# Mutating a helical minibinder against an FAD-binding FR-type domain-containing protein

The binder covered a mixed surface on its target, an FAD-binding FR-type domain-containing protein. On one side, a target helix presented a tryptophan among several charged side chains. On the other, loops offered two tyrosines, a histidine, an arginine and a pair of acidic residues.

Target sequence: MNIALPSYRHVDEMRPWSDREHRLECVAVTPEAPDVMTFTFRPDRPGHFFRYLPGQFVTLELPVGPEPVMRTYTLSSSPSRPYTVAVTVKAQRDSIGTRWMFDHLKPGMQLKAIGPLGDFSYARHPGAKYLFVSAGSGITPMVSMTRDLSDRQPDSDIAFLHCARSPDDIIFRWELEAKAREMPNFTLGFIIEQLSHGQLWSGLKGRIDKAKIALLASDFLERTVFCCGPGPFMATVRESLAGAGFDMANYHEEAFQPVAPPPPVVVADHGGEAQATRVVFATSGKDGLCEPGHTILQAARASGVRIGAACESGLCGTCKVMKLSGEVEMDHNGGILDDEIDEGYILACCTRPKGDVEIEA

Starting binder, 78 residues: MSELEELEEAAFEYLYRFLKAQAYLEEVYLEAKRDKDRGRPLTPKQRQEMRYYVDKMIANIINFLYYLRKAQEERAKQ

Predicted complex (target, then binder):
Amino acid sequence: MNIALPSYRHVDEMRPWSDREHRLECVAVTPEAPDVMTFTFRPDRPGHFFRYLPGQFVTLELPVGPEPVMRTYTLSSSPSRPYTVAVTVKAQRDSIGTRWMFDHLKPGMQLKAIGPLGDFSYARHPGAKYLFVSAGSGITPMVSMTRDLSDRQPDSDIAFLHCARSPDDIIFRWELEAKAREMPNFTLGFIIEQLSHGQLWSGLKGRIDKAKIALLASDFLERTVFCCGPGPFMATVRESLAGAGFDMANYHEEAFQPVAPPPPVVVADHGGEAQATRVVFATSGKDGLCEPGHTILQAARASGVRIGAACESGLCGTCKVMKLSGEVEMDHNGGILDDEIDEGYILACCTRPKGDVEIEA
Amino acid sequence: MSELEELEEAAFEYLYRFLKAQAYLEEVYLEAKRDKDRGRPLTPKQRQEMRYYVDKMIANIINFLYYLRKAQEERAKQ
């Protein structure tokens, strides 16, 4: 019987993986909570490590059926331990992606991955002190950064504030409490919205607000802030900090889930002018209408045309398609290069037609 | 600080972190041992806690040995 043992080499004795598209082999599946699992991967190229920054994400190609789906997950692991990378996934009701991962993804299986991408990292925005504020699955980039700082700079001054619906929903609670014991300048606070009948909680209750931020991190005005959670949560944190006179140049946020498509830019012009534009999908041979304020991706979906998408926020580049003709407005977040735009590419998820357009899809 | 001194300081820091992780592992182990002595099997959570510190020890010992070797190589140049 041959048992292949993991090779533990120092990172300076390994080669960085330089390609943006990777194949990753699942090596462990770890339950974190009843509806939460961590999937651990390694590069399929021996002697290589996956170079990334803490807080970055990857897009996984999930073979859920005849058509694969693309799903974006924060790397919850830390690059300070370069032998594997991990994503931590909470089951979403009616999500075919998370259902497939929970039911079928096992050690030995390989997935395609795109990345790493993202700028939500203390490595991009270094400060003397940090405030990590999160809700729900937004904890994962904070844990990645905390793991990295714990290994590289264990005296780091971190205020880690996390909001959860109930105490049972706190992902990584034991590890964070262990880090609070081990790291001399680590402050940990949990805020709980709801308790089950009879459940006890001696910590803070309610929704995050300026008073709770000040209570848990009284020097928050001096900190570099990272915020991740649902849109309303992030809006509340942003408004609380701005209202307290925080220098918002030191505030960084990232939506963890695809934002619901931005509401159509509704020009409050009820003068009865038709504003829908024609979108020709040249490869499929379909014509569609793009409602005012809708994106090319929304028009494609309404027309039965498949365009690959993952983040739907202009970050990952999965929705890149060629525009053959017409004028557009594109509001991307780094998922496309200037020379690609010059060649005629667009990101369908964040591009809106200014008139009739023709798309190679 | 000389390159040798930096390498030696790094090696000692990683050794210290390894020993600190070992002390935490001992605390978790002793609690699990008391439960086992009372007829309770090791729980999945206790396995996770011990694994956390074992992984931390492995990471730090790898770094310690690397920097120790680099310091020895640097000393041989002198």

In the starting model, helix 2 of the binder spanned the site, from target Trp174 to target Glu13, while helix 1 added contacts around target Asp151 and Arg181. All structures were predicted, and every binding outcome was computed from them rather than measured. Each variant was built on the current lead, meaning the best design up to that point, and all mutations were in the binder.

## Glu27→Asn and Asn63→Arg

Glu27, on helix 1, formed a salt bridge with target Arg181, and Asn63, on helix 2, hydrogen-bonded to target His10. The variant ranked worse than the starting design and was dropped. Asn27 found no stable partner, while Arg63 lay against target Ser80 and bonded to its backbone. Binder Tyr24 and Ile58 also lost their packing, so the new contact probably did not repay the losses.

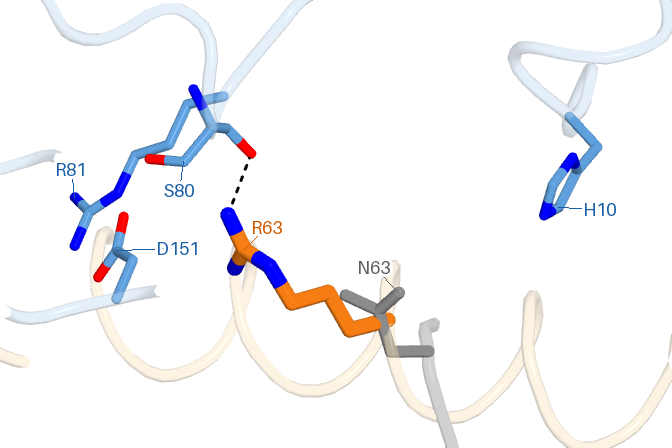
Asn63→Arg near target His10, Ser80, Arg81 and Asp151, with the old side chain in gray, the new one in orange and target residues in blue. In every panel, a dashed line is a polar contact in that particular model; the description keeps to bonds found in a majority of the models.

## Tyr24→Gly, Lys45→Tyr and Ile58→Met

Tyr24, on helix 1, rested on target Arg181 and Glu182. On helix 2, Lys45 grazed target Trp174 and Ile58 sat against target Tyr8. Replacing all three was predicted to diminish binding sharply, and the binder could no longer be placed reliably. Lost packing at either end of the site was a possible cause, though no single mutation could be blamed.

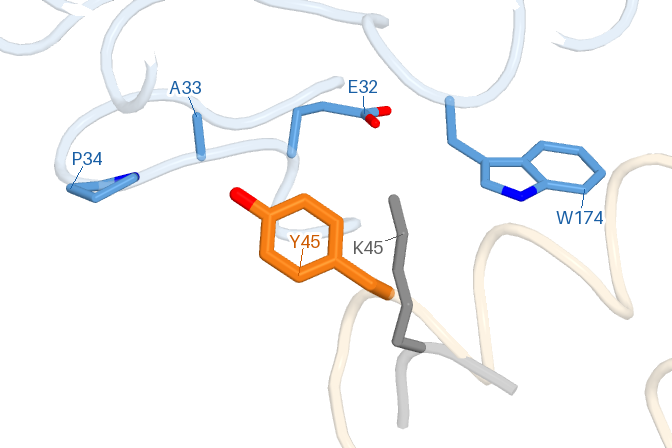
Lys45→Tyr beside target Glu32, Pro34 and Trp174.

## Tyr24→Lys, Gln48→Val and Tyr52→Lys

Tyr24 lay on target Arg181 and Glu182, whereas Gln48, on helix 2, had no lasting contact. One turn along, Tyr52 packed against target Trp174 and Glu175 and hydrogen-bonded to target Lys179 and Glu182. By the model, this variant was far less likely to bind. No dependable complex emerged, suggesting that lysines could not stand in for the rings despite the nearby glutamates.

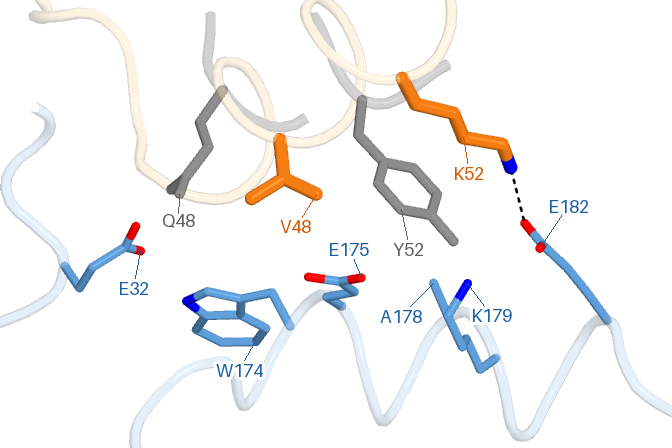
Tyr52→Lys and Gln48→Val with target Glu32, Trp174, Glu175, Lys179 and Glu182.

## Tyr24→Trp and Tyr67→Phe

These aromatic swaps changed Tyr24, over target Arg181 and Glu182, and Tyr67, which brushed target His10 from helix 2. They were predicted to be harmless but brought no gain, so the starting design remained the current lead. Trp24 only skimmed target Arg181, Phe67 kept the faint contact, and binder Tyr52 gained packing against target Glu182. Neither of the removed hydroxyls appeared essential.

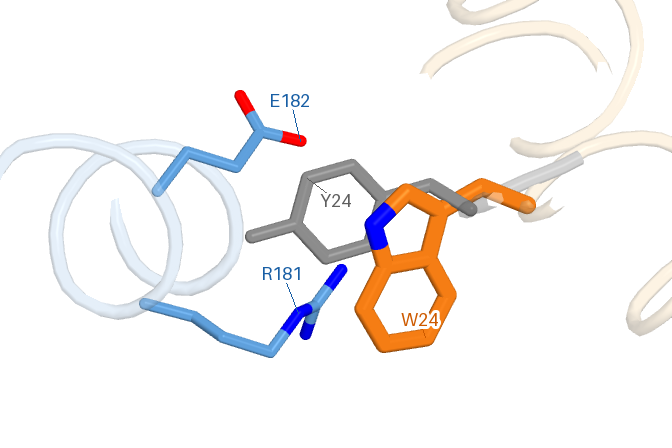
Tyr24→Trp next to target Arg181 and Glu182.

## Tyr66→Leu and Arg69→Glu

Late in helix 2, Tyr66 lay across target His10, Asp12 and Glu13 and hydrogen-bonded to the aspartate, while Arg69 formed a salt bridge with target Glu13. The modelled interaction became much weaker, with no credible docking. Leucine cannot make that hydrogen bond, and Glu69 was probably repelled by the acidic loop.

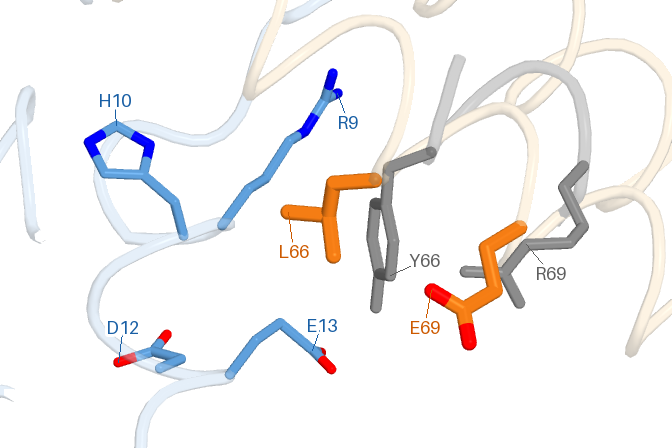
Tyr66→Leu and Arg69→Glu at target Arg9, His10, Asp12 and Glu13.

## Tyr52→Arg, Tyr53→His and Asp55→Glu

In mid-helix 2, both tyrosines touched target Trp174 and hydrogen-bonded to target Glu182, and Asp55 just reached target Arg81. The variant ranked far worse. Its position on the target was uncertain, but losing two rings that combined packing with hydrogen bonding seemed a likely cause.

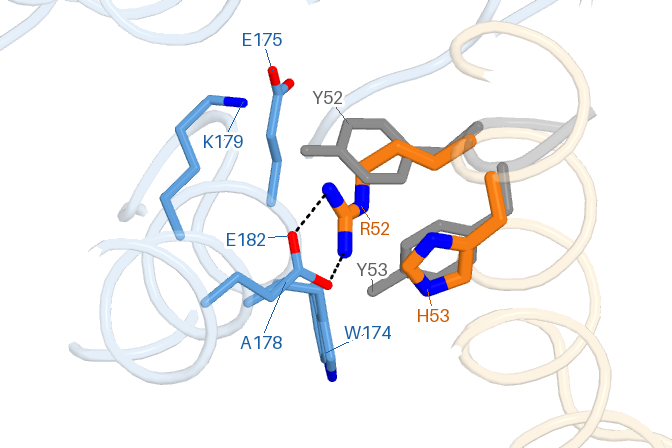
Tyr52→Arg and Tyr53→His facing target Trp174, Glu175, Ala178, Lys179 and Glu182.

## Glu27→Asp, Tyr66→Trp and Arg69→His

Glu27 and Arg69 made salt bridges to target Arg181 and Glu13, respectively, and Tyr66 bonded to target Asp12. Together the mutations were predicted to be very harmful, leaving no well-defined binding mode. Aspartate and histidine may have been too short to preserve the bridges, histidine is mostly uncharged, and tryptophan lacks tyrosine's hydroxyl.

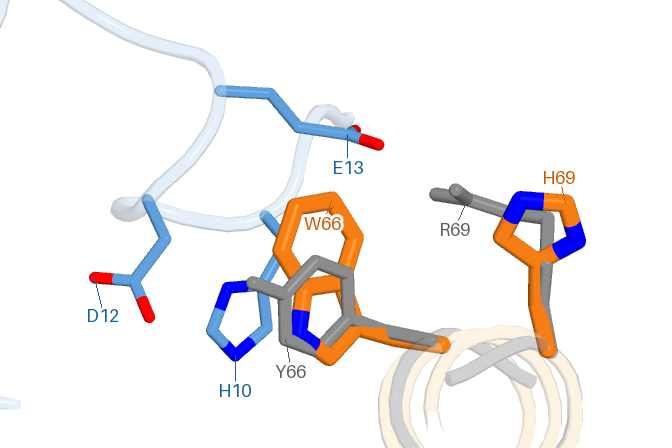
Tyr66→Trp and Arg69→His near target His10, Asp12 and Glu13, with the variant laid onto the earlier design's pose.

## Lys45→Arg and Tyr66→Arg

Lys45 made only glancing contact with target Trp174, while Tyr66 covered target His10, Asp12 and Glu13. This pair was predicted to boost binding, and the variant became the current lead.

Arg45 packed against target Trp174, plausibly because a flat, cationic guanidinium group suits an indole ring. Arg66 rested on target His10 and formed a salt bridge with target Asp12, though it came near the like charge of target Arg152. The binder also shifted: Tyr52, Asp55 and Ala59 gained packing, while Tyr24 lost its contacts and Arg17 lost a hydrogen bond. Either mutation could have driven the gain.

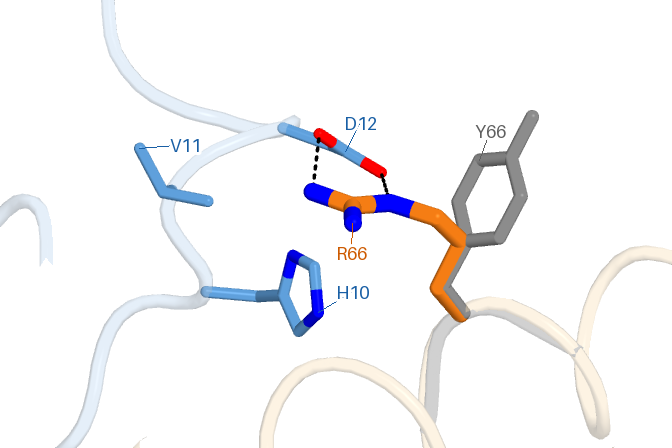
Tyr66→Arg near target His10, Val11 and Asp12, with the old binder laid onto the new pose.

## Gln48→Tyr and Lys56→Tyr

In the new lead, Gln48 lightly touched target Glu32 and Trp174, and Lys56, on helix 2, formed a salt bridge with target Glu182. With both as tyrosines, the modelled interaction weakened greatly and yielded no trustworthy structure. The two rings may have crowded the interface.

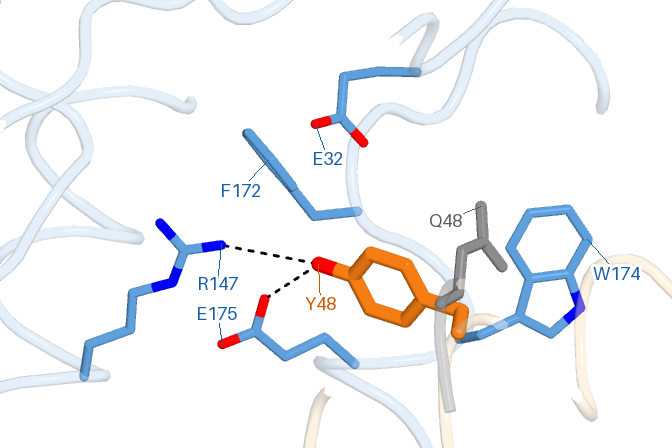
Gln48→Tyr among target Glu32, Arg147, Phe172, Trp174 and Glu175.

## Ala59→Arg and Ile62→Glu

On helix 2, Ala59 nestled against target Arg81 and Asp151. Ile62 packed against target Tyr83, and its backbone bonded to target His10. The model rated the variant far less likely to bind and could not settle on a placement. Likely costs were a positive charge beside target Arg81 and a carboxylate at a hydrophobic contact.

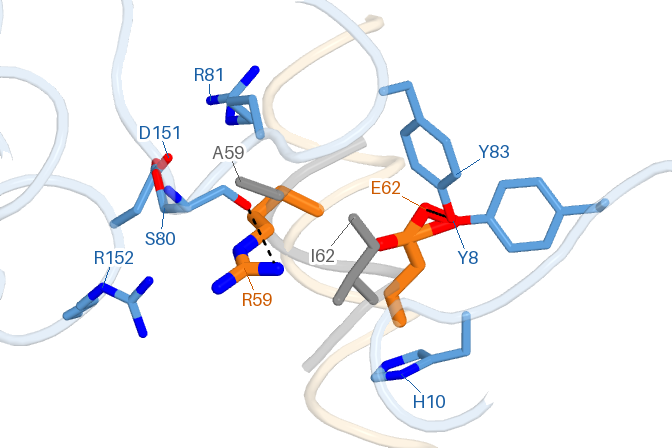
Ile62→Glu and Ala59→Arg with target Tyr8, His10, Arg81, Tyr83 and Asp151.

## Arg17→Val, Asp55→Thr and Arg66→Tyr

Arg17, on helix 1, leaned on target Pro154, Asp55 lay against target Arg81, and Arg66 paired with target Asp12. The combination ranked far worse and gave no reliable complex. Since the starting design had accommodated Tyr66, suspicion fell more on valine and threonine, whose β-branched side chains are less favorable in helices.

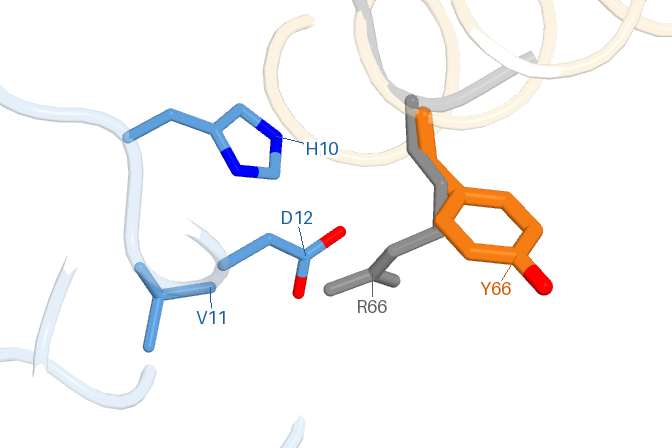
Arg66→Tyr near target His10, Val11 and Asp12, with the variant superposed on the earlier design's pose.

## Arg45→Ser, Asp55→Asn and Ala59→Lys

Arg45 lay on target Trp174, Asp55 on target Arg81, and Ala59 on target Arg81 and Asp151. These mutations were predicted to be strongly harmful, and the binding geometry was left unresolved. Serine probably could not reach the tryptophan, while the other two changes made the binder more positive opposite an arginine.

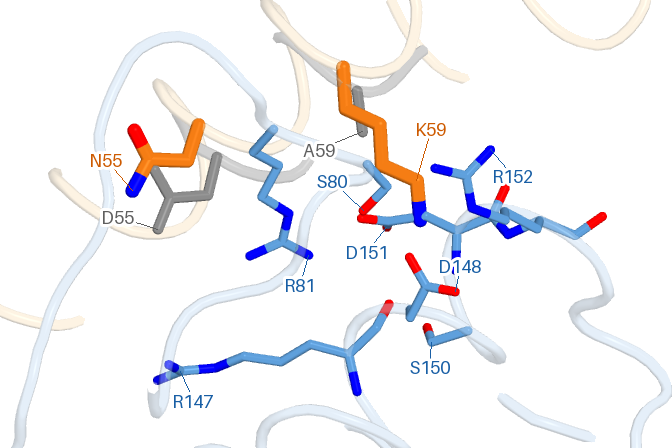
Ala59→Lys and Asp55→Asn near target Arg81, Arg147, Asp151 and Arg152, with the variant laid onto the earlier design's pose.

## Lys56→Asn, Ala59→Tyr and Arg66→Tyr

Lys56 and Arg66 held salt bridges to target Glu182 and Asp12, respectively, and Ala59 touched target Arg81 and Asp151. The modelled interaction got stronger, so all three mutations joined Arg45 in the current lead.

Asn56 hydrogen-bonded to target Arg81. Tyr59 packed against target Ser80, Arg81 and Asp151 and bonded to the aspartate's backbone, while Tyr66 recovered its original contacts. Binder Arg17 also regained its hydrogen bond to the backbone of target Asp151. Neutral polar groups may have suited this arginine-bearing region better than positive ones, but the mutations were not tested separately.

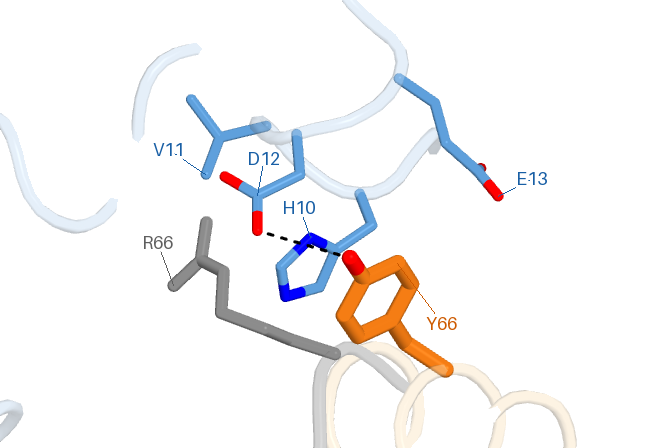
Arg66→Tyr beside target His10, Val11, Asp12 and Glu13.

## Ala23→Gly and Tyr59→Ala

Ala23, on helix 1, had no persistent target contact, whereas Tyr59 covered target Ser80, Arg81 and Asp151. The variant ranked better and became the current lead.

Gly23 likewise made no regular contact, and Ala59 fitted against target Arg81 and Tyr83. Binder Gln48 now packed against target Phe172 and Trp174 and bonded to the tryptophan's backbone, as binder Glu49 and Tyr52 let go of that residue. The smaller side chain at 59 may have let helix 2 seat differently. The contacts did not explain any contribution from Gly23.

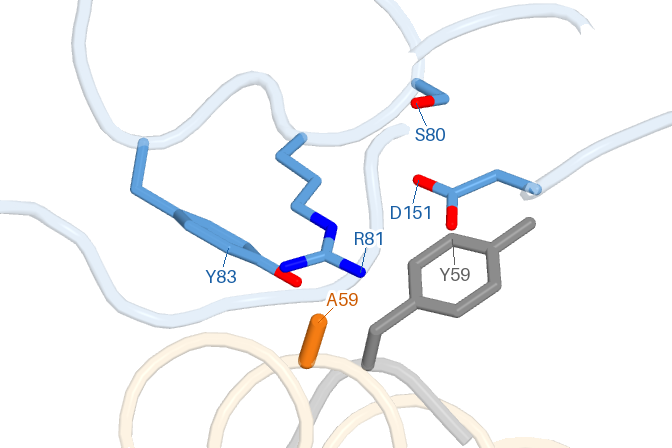
Tyr59→Ala against target Ser80, Arg81, Tyr83 and Asp151.

## Tyr24→Phe, Gln48→Asn and Tyr67→Val

Tyr24 rested on target Arg181 and Glu182, and Tyr67 grazed target His10. Gln48 packed against target Phe172 and Trp174 and bonded to the backbone of target Trp174 and Glu175. The set was predicted to diminish binding greatly. Phe24 kept its packing, but Asn48 retained only the contact with target Trp174, Val67 had no partner, and binder Arg51 came off target Thr30. Asparagine, one methylene shorter than glutamine, probably could not reach the backbone.

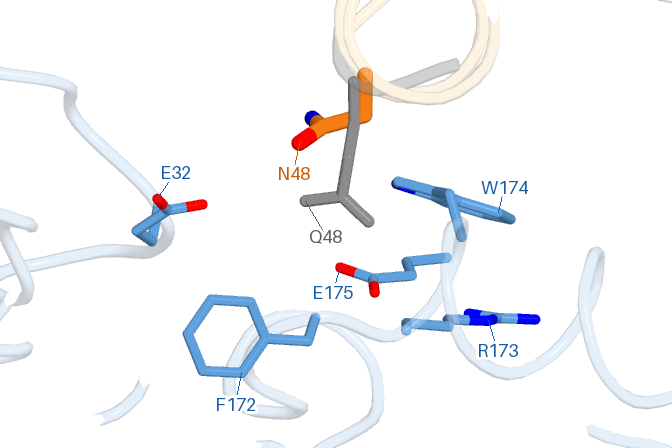
Gln48→Asn beside target Glu32, Phe172, Trp174 and Glu175.

## Tyr52→Glu and Tyr67→Thr

Tyr52 lay along target Glu175, Ala178, Lys179 and Glu182, hydrogen-bonding to the last, while Tyr67 brushed target His10. By the model, the variant was far less likely to bind. Glu52 formed a salt bridge with target Lys179 but sat close to both target glutamates, where repulsion probably outweighed that gain. Thr67 made no stable contact.

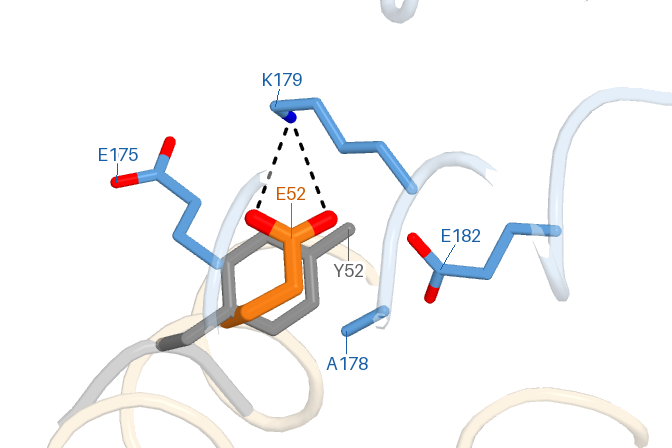
Tyr52→Glu facing target Glu175, Ala178, Lys179 and Glu182.

## Ala23→Gly, Lys45→Arg and Lys56→Asn in the whole complex

The best design overall came from the Ala23→Gly and Tyr59→Ala variant. With positions 59 and 66 back at their original residues, it differed from the start only by Gly23, Arg45 and Asn56. It ranked far better than the start, and its interface was predicted with confidence.

Final binder: MSELEELEEAAFEYLYRFLKAQGYLEEVYLEAKRDKDRGRPLTPRQRQEMRYYVDNMIANIINFLYYLRKAQEERAKQ

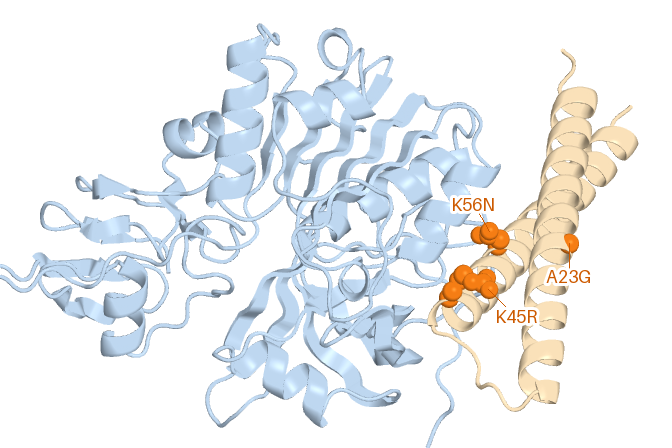
The whole final complex, with the target in pale blue, the binder in pale orange and side chains that differ from the start as orange spheres.

## What this target wanted from a binder

The predictions favored an interface carried by binder helix 2, although mutations always came in groups, so individual preferences remained inferences. Around target Trp174, they favored Arg45 for packing and Gln48 for its reach to the backbone, with binder Arg51 pairing with target Glu32 nearby. Binder Tyr52 and Tyr53 supplied hydrogen bonds to target Glu182. Helix 1 added an aromatic ring at 24 and a bond from Arg17 to the backbone of target Asp151.

Over the loops, the models favored neutral, polar Asn56 and small Ala59 at target Arg81, and hydrophobic Ile58 and Ile62 at the patch formed by target Tyr8 and Tyr83. Target Asp12 and Glu13 were matched by a hydrogen-bond donor at binder position 66, tyrosine or arginine, and by positive Arg69.

The predictions argued against charged replacements for Tyr52, positive residues at 59, acidic residues at 62 or 69, shortening Gln48 and removing the ring at 24.